# Fitting a minibinder to the helices of an AbrB/MazE/SpoVT family protein

A helical surface that mixes oily and charged side chains poses an awkward chemical problem. A binder gains by covering the nonpolar groups, but any charge it buries along the way loses its water and needs a new partner. Our target, an AbrB/MazE/SpoVT family DNA-binding domain-containing protein, offers such a surface, with leucines and isoleucines interspersed among glutamates, lysines and arginines.

Target sequence: MPIVKIGRSRQITIPKKLFDALALKEGDYVEVERRGNRIILTPKLLLDREEAKAELFKLIDRIRKRNEDLRPEEVEEIIAEALEEVRAKKR

Starting minibinder, 88 residues in three helices: SEELEKKIKKMEEILIKFYKFLEELAESEEDDEEKLEKALEYAKEMKKKLKEAAEGFEELFEEFGKPARPIIVDFLVQRRRKRRRKKQ

Structure prediction before any mutation:
């Protein structure tokens, strides 16, 4: 894990390897947050994705709970039956 | 960033509208076979809208496409359960 020196004006240089791994570019924004004894930098793009997914995630969780008694093979059977029913009608 | 935020919100809206459409369709008085055909056709059109909304950001299309399967599966499961109750 790289170690960086804090410079003037509280500046640090994000190591190139970390910068590239997050697909950041010069000019991009990061949101900065303190959590305990840590400072967390989050690319603005990732935060926007999580916010947009919040309502959708709640919906998917409700659906998962409603259908939690189904085994994966049962789900595949239901899908296959529906597709075959439609194909048979179009004959 | 602002452009990307708009695309993300649009894709969420598309998926939420898909779920709401299927809920309304399930409660409608239409023929059960016609409901199935409409549900699958809407899912096809919804996927096309997601692809168009994600233009230039293929990772978004893949990420937001994953929730579409549970949504259509739920509709099919509830349809099957209703048909079984009527036979009893």
């Amino acid at each position: 894990m790289p170690i960086v020196k804090i410079g003037r004006s509280r500046q640090i240089t994000i190591p190139k390897k970390l910068f590239d791994a997050l697909a950041l570019k010069e000019g991009d924004y990061v949101e900065v947050e303190r959590r305990g004894n840590r400072i967390i930098l989050t690319p603005k793009l990732l935060l926007d994705r999580e916010e947009a997914k919040a309502e959708l995630f709640k919906l998917i969780d409700r659906i998962r709970k409603r259908n939690e008694d189904l085994r994966p093979e049962e789900v595949e059977e239901i899908i296959a039956e529906a597709l075959e029913e439609v194909r048979a009608k179009k004959r | 960033s602002e452009e990307l935020e708009k695309k993300i919100k649009k894709m969420e809206e598309i998926l939420i509208k898909f779920y709401k459409f299927l809920e309304e369709l399930a409660e409608s008085e239409e023929d059960d076979e016609e409901k199935l055909e409409k549900a699958l056709e809407y899912a096809k059109e919804m996927k096309k809208k997601l692809k168009e909304a994600a233009e230039g950001f293929e990772e978004l299309f893949e990420e937001f496409g994953k929730p579409a399967r549970p949504i259509i599966v739920d509709f099919l499961v509830q349809r099957r359960r209703k048909r079984r109750r009527k036979k009893q």

All structures and binding effects described here are inferred by computation, not observed in experiments. Each variant is made from, and compared with, the best design so far, called the parent. Mutations are always in the binder.

## 1. L15→A

L15, in the binder's first helix, rests against the target's L56. The mutation cuts its side chain back to a methyl group.

The variant comes out behind in the prediction and is dropped. It has no reliable modelled pose, so its contacts are unknown, but alanine plausibly leaves a gap where the two leucines met.

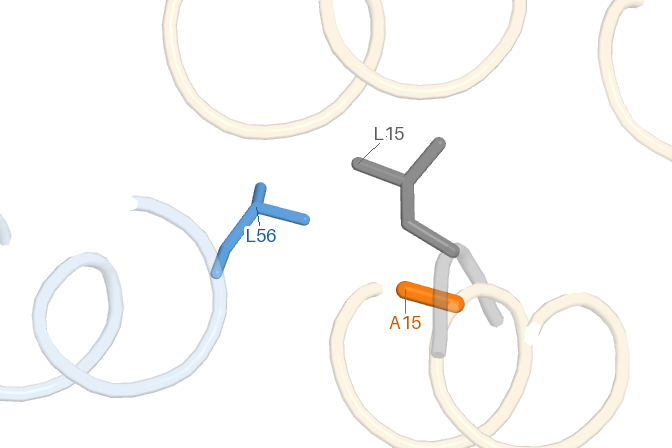
L15→A beside target L56, with the old side chain in gray, the new one in orange and target residues in blue, as in the other close-ups. Each close-up shows one of several predicted models, with close polar atoms joined by dashes; the text follows the consensus of the predictions, so the two can differ.

## 2. P67→Y

In the third helix, the binder's P67 lies against target I60. Tyrosine replaces its compact ring with a long aromatic side chain.

This is predicted to stabilize the complex, and the variant becomes the parent. Y67 keeps the contact with I60 and also reaches the target's L56 and F57. Broader cover of this nonpolar patch is the likely benefit, and replacing proline may also suit the helix.

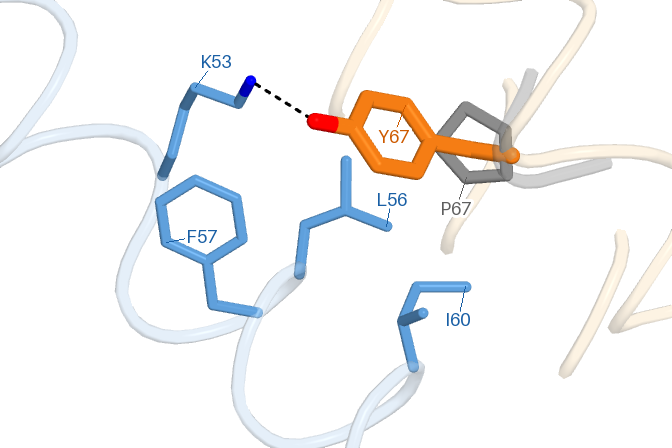
P67→Y with target K53, L56, F57 and I60.

## 3. Y19→H

The binder's Y19, in the first helix, contacts target L59 and I63. Histidine offers a smaller, more polar ring.

The swap is predicted to be tolerated, with no gain, so tyrosine stays. H19 still meets L59 but no longer reaches I63, which suggests that this particular contact is dispensable.

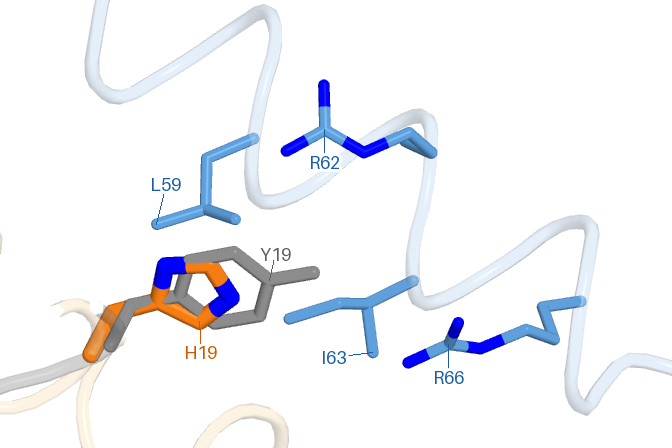
Y19→H with target L59, R62, I63 and R66.

## 4. L4→K + D74→Q

Near the start of the binder, L4 touches target L45. In the third helix, D74 sits against target I63, forms a salt bridge with R66 and hydrogen-bonds to N67.

The pair is predicted to be severely damaging and is discarded. No convincing pose emerges. Lysine puts a charge where a nonpolar contact was, while glutamine removes the charge that paired with R66. Either could be responsible, and this variant cannot separate them.

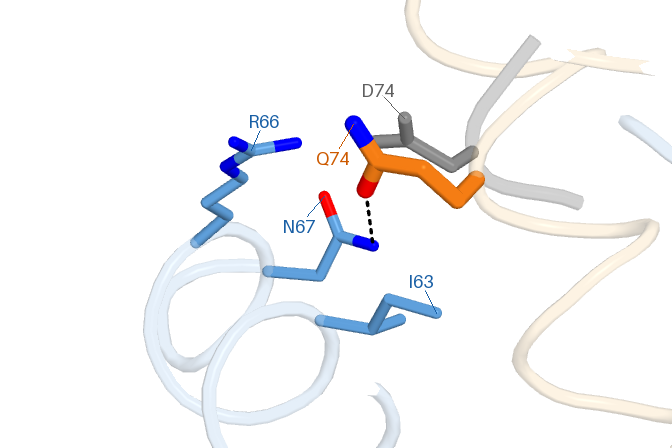
D74→Q with target I63, R66 and N67.

## 5. K9→Y

K9, in the binder's first helix, only grazes target A52. Here an aromatic ring replaces the flexible, charged chain.

The predicted effect is positive, making this the new parent. Y9 lies across the target's D48, R49 and A52, probably helping because a flat ring can cover both alanine and the carbon portions of charged side chains. The wider interface shifts too. Binder Y19 gains a hydrogen bond to target R62, while binder L4 leaves target L45 and binder E63 loses its salt bridges to target R49 and K53.

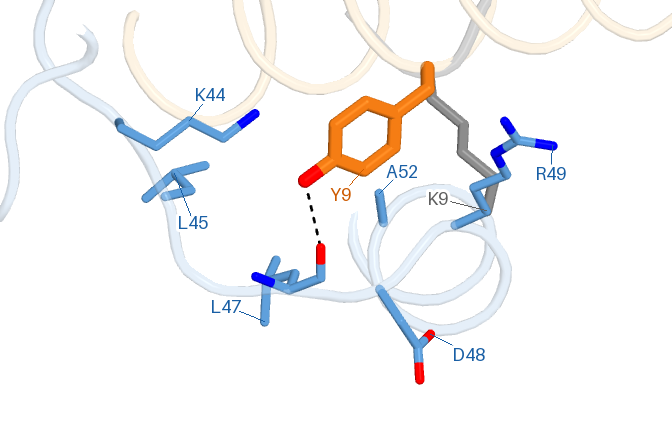
K9→Y with target K44, L45, L47, D48, R49 and A52.

## 6. K20→R

The first helix's K20 has no consistent contact with the target. Arginine retains its positive charge.

The prediction is essentially unchanged, and the parent stands. R20 does form a salt bridge with target E55, but an exposed ion pair competes with water and may add little overall.

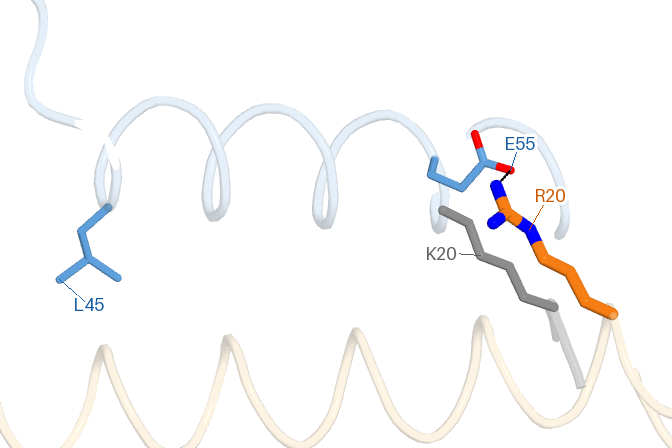
K20→R with target L45 and E55.

## 7. E24→A

E24, further along the same binder helix, also lacks a lasting partner on the target. Alanine removes its charge and most of its bulk.

The predicted effect is neutral, and the mutation is not kept. A24 makes no regular contact either, as expected for a position outside the interface.

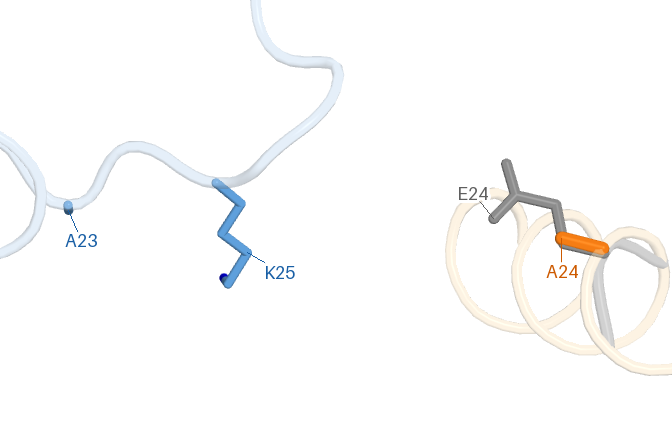
E24→A with target A23 and K25.

## 8. K6→E + E33→S + R80→H + K82→R

These mutations span all three binder helices. K6 brushes target R49, and E33 rests on target K89. R80 contacts target I78 and pairs with E81, while K82 has no persistent partner.

Together they come out ahead in the prediction, and all four enter the parent. E6 still only skims R49, S33 hydrogen-bonds to K89, H80 keeps I78 but gives up the salt bridge, and R82 remains unengaged. Elsewhere, binder Q78 picks up contacts with target R66 and N67. Replacing a positive charge with a negative one near R49 may help, but no single mutation can be credited.

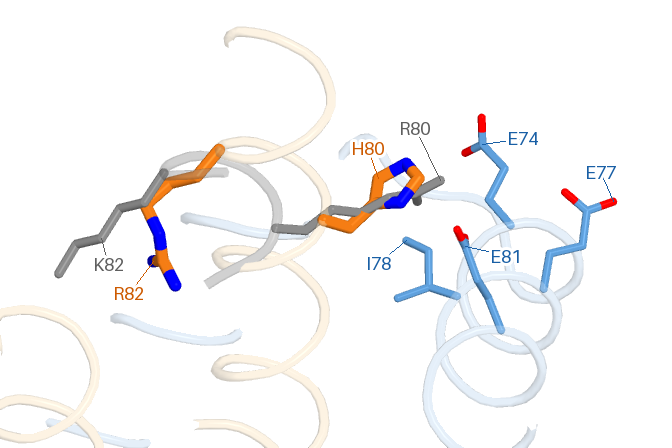
R80→H and K82→R with target E74, E77, I78 and E81.

## 9. L15→R + R83→A

The binder's L15 sits on target L56, and R83, late in the third helix, forms a salt bridge with target E85. One position gains a charge and the other loses one.

This combination is predicted to destabilize the complex greatly, and it is set aside without a dependable pose. Arginine against a leucine is the likelier culprit, given the earlier sensitivity of position 15, although losing the salt bridge could contribute.

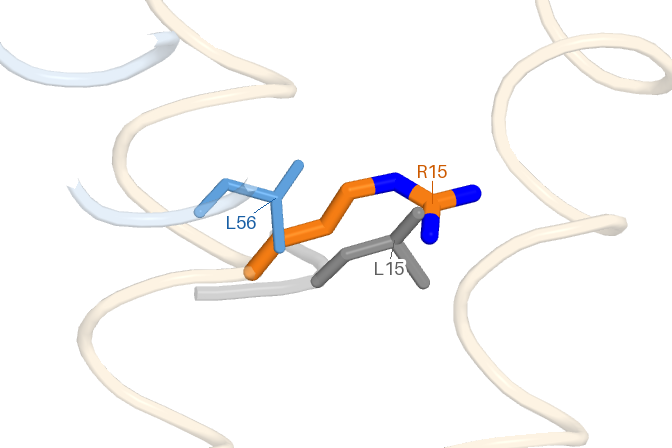
L15→R with target L56.

## 10. R83→K

Here the binder's R83, the partner of target E85, changes alone and stays positive.

Lysine is predicted to be tolerated but no better, so the parent keeps arginine. K83 preserves the salt bridge, suggesting that either cation can serve. The binder's D32 also moves close to the like-charged E85, without an evident net cost.

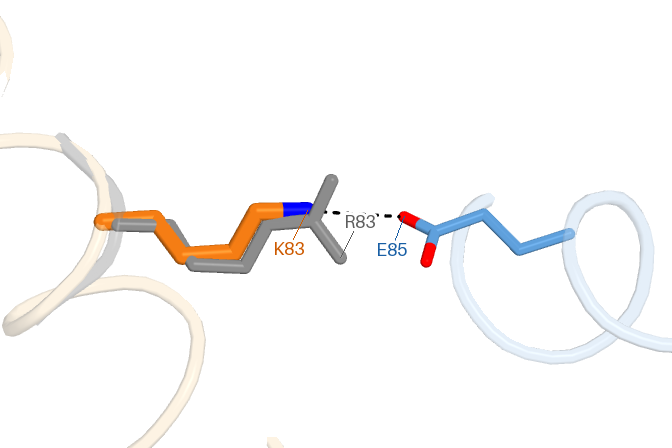
R83→K with target E85.

## 11. P70→I + V77→I

Both positions lie in the binder's third helix. P70 makes only glancing contact with target I63, and V77 rests on L70 in a target loop.

The double mutation is predicted to be advantageous and is carried forward. Binder I70 settles against target I60 and I63, while I77 keeps L70 and adds N67. Binder R81 also gains a hydrogen bond to that asparagine. The larger nonpolar side chains probably fill the interface better, and losing a proline may steady the helix, but the contributions cannot be separated.

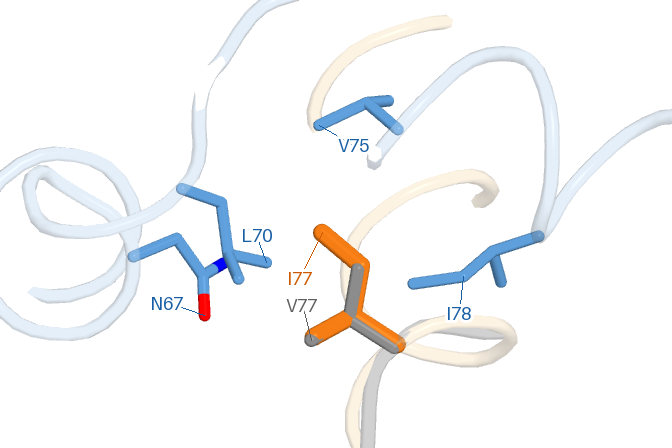
V77→I with target N67, L70, V75 and I78.

## 12. R83→K

The lysine substitution returns on the updated parent, where binder R83 still pairs with target E85.

Once again the variant comes out level in the prediction, and it is not adopted. The salt bridge survives, reinforcing the idea that the two cations are interchangeable here. New contacts from binder E13 and I16 to target L45 bring no apparent benefit.

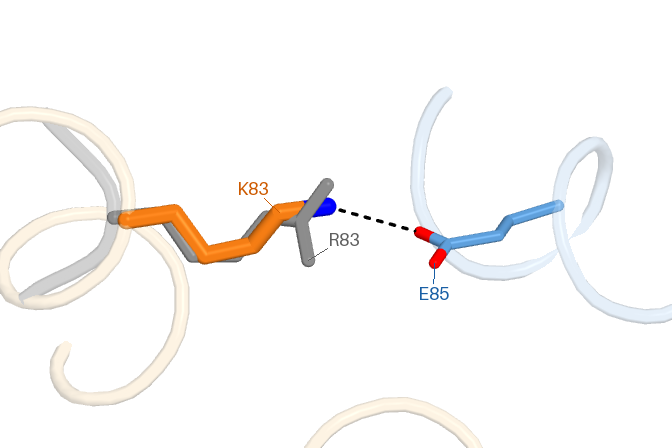
R83→K overlaid beside target E85.

## 13. R81→L

The third helix's R81 forms a salt bridge with target D69 and hydrogen-bonds to N67 and the backbone of R66. Leucine can do none of this.

The change is predicted to be tolerated, though with no improvement to displace the parent. L81 has no stable contact with the target. The contacts do not explain why their loss costs so little, but polar bonds at an exposed edge may be worth less than they look.

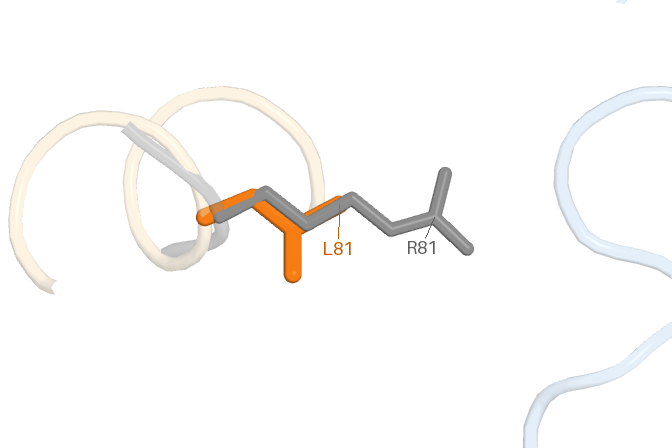
R81→L on the binder, with no target residue close enough to be drawn.

## 14. L15→F

Binder L15, against target L56, now becomes a larger residue that is still nonpolar.

The predicted effect is negative, so leucine remains. F15 does contact L56, as do binder F64 and Y67, but binder Y19 loses target I63 and binder I71 loses target I60. The ring may disturb the packing around it. With alanine also behind in the prediction, this position appears to depend on size and shape as well as oiliness.

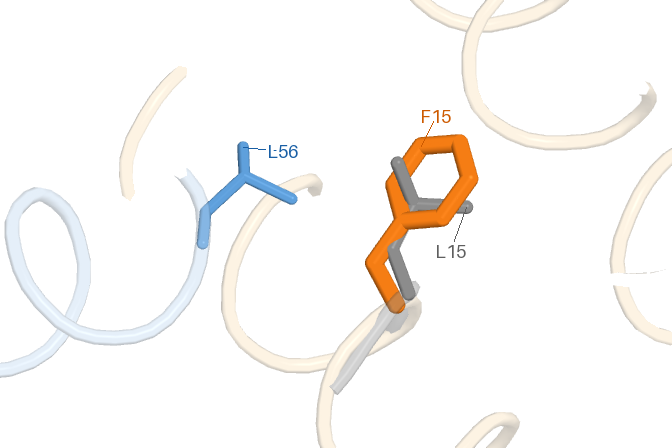
L15→F with target L56.

## 15. F64→Q + R79→Y

In the binder's third helix, F64 is only marginally in contact with target L56, and R79 forms a salt bridge with target E85.

The pair makes no appreciable difference in the prediction and is left behind. Q64 is just as peripheral to L56, and Y79 hydrogen-bonds to E85. That bond may stand in for the salt bridge, especially with binder R83 still available, although opposing effects of the two mutations could also cancel.

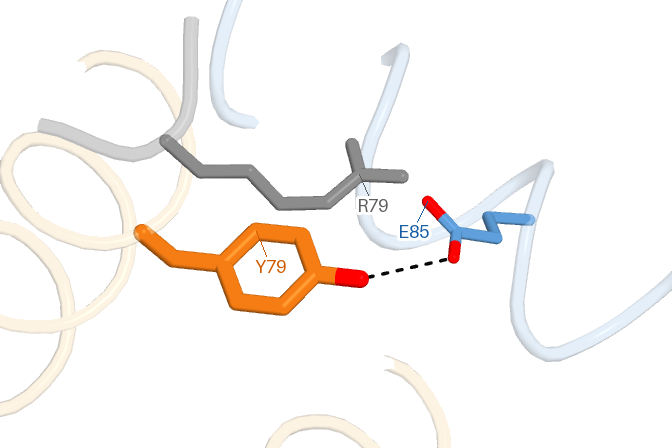
R79→Y with target E85.

## 16. I71→M + L76→I

Two nonpolar residues of the third helix change together. Binder I71 contacts target L59 and I60, and binder L76 contacts target I79 and A82.

The variant comes out even with the parent in the prediction, and neither mutation is retained. M71 only brushes the target's L56, I60 and I63, while I76 shifts onto target I78. Binder Y19 switches its hydrogen bond from target R62 to R66. The interface seems able to rearrange around these substitutions without a net gain.

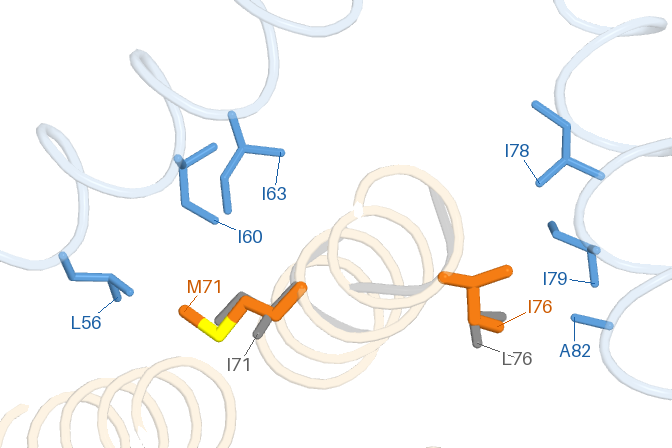
I71→M and L76→I with target L56, I60, I63, I78, I79 and A82.

## What this target wants from a binder

The best design is variant 11, which carries K6→E + K9→Y + E33→S + P67→Y + P70→I + V77→I + R80→H + K82→R. It comes out far ahead of the starting binder in the prediction, with a confidently modelled interface.

Final sequence: SEELEEKIYKMEEILIKFYKFLEELAESEEDDSEKLEKALEYAKEMKKKLKEAAEGFEELFEEFGKYARIIIVDFLIQRHRRRRRKKQ

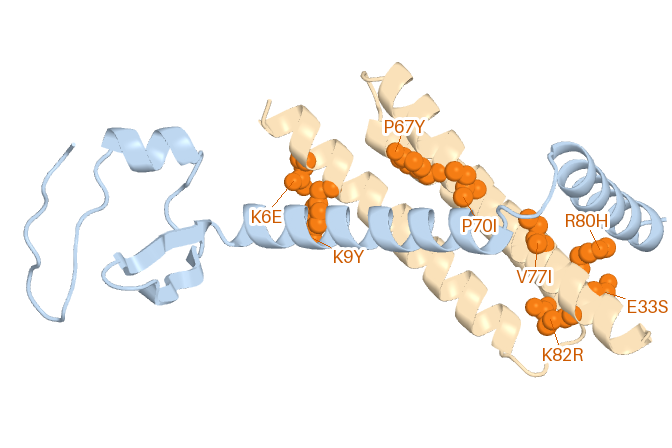
The final complex, with the target in pale blue, the binder in pale orange and side chains that differ from the start as orange spheres.

The predictions favor well-fitted nonpolar cover of the target's L56, L59, I60 and I63. Leucine is preferred at binder position 15, tyrosine at 67 improves on proline, and isoleucines at 70 and 77 help as a pair, extending the cover toward target L70. Tyrosine at binder position 9 is also favored, over target D48, R49 and A52. Binder L36, L40 and V73 cover the target's last helix in the model, but their importance is untested.

Polar contacts look more negotiable. Arginine or lysine serves at binder position 83 opposite target E85, while an added salt bridge at 20 and the lost bonds at 81 have little predicted effect. Binder D74, facing target R66 and N67, is worth keeping as a precaution, since it is replaced only in a variant that fares very badly in the prediction, alongside L4→K.

The predictions argue against shrinking or enlarging binder L15. Less certainly, they argue against placing a charge where a binder leucine meets a target leucine, as both severely damaging variants do.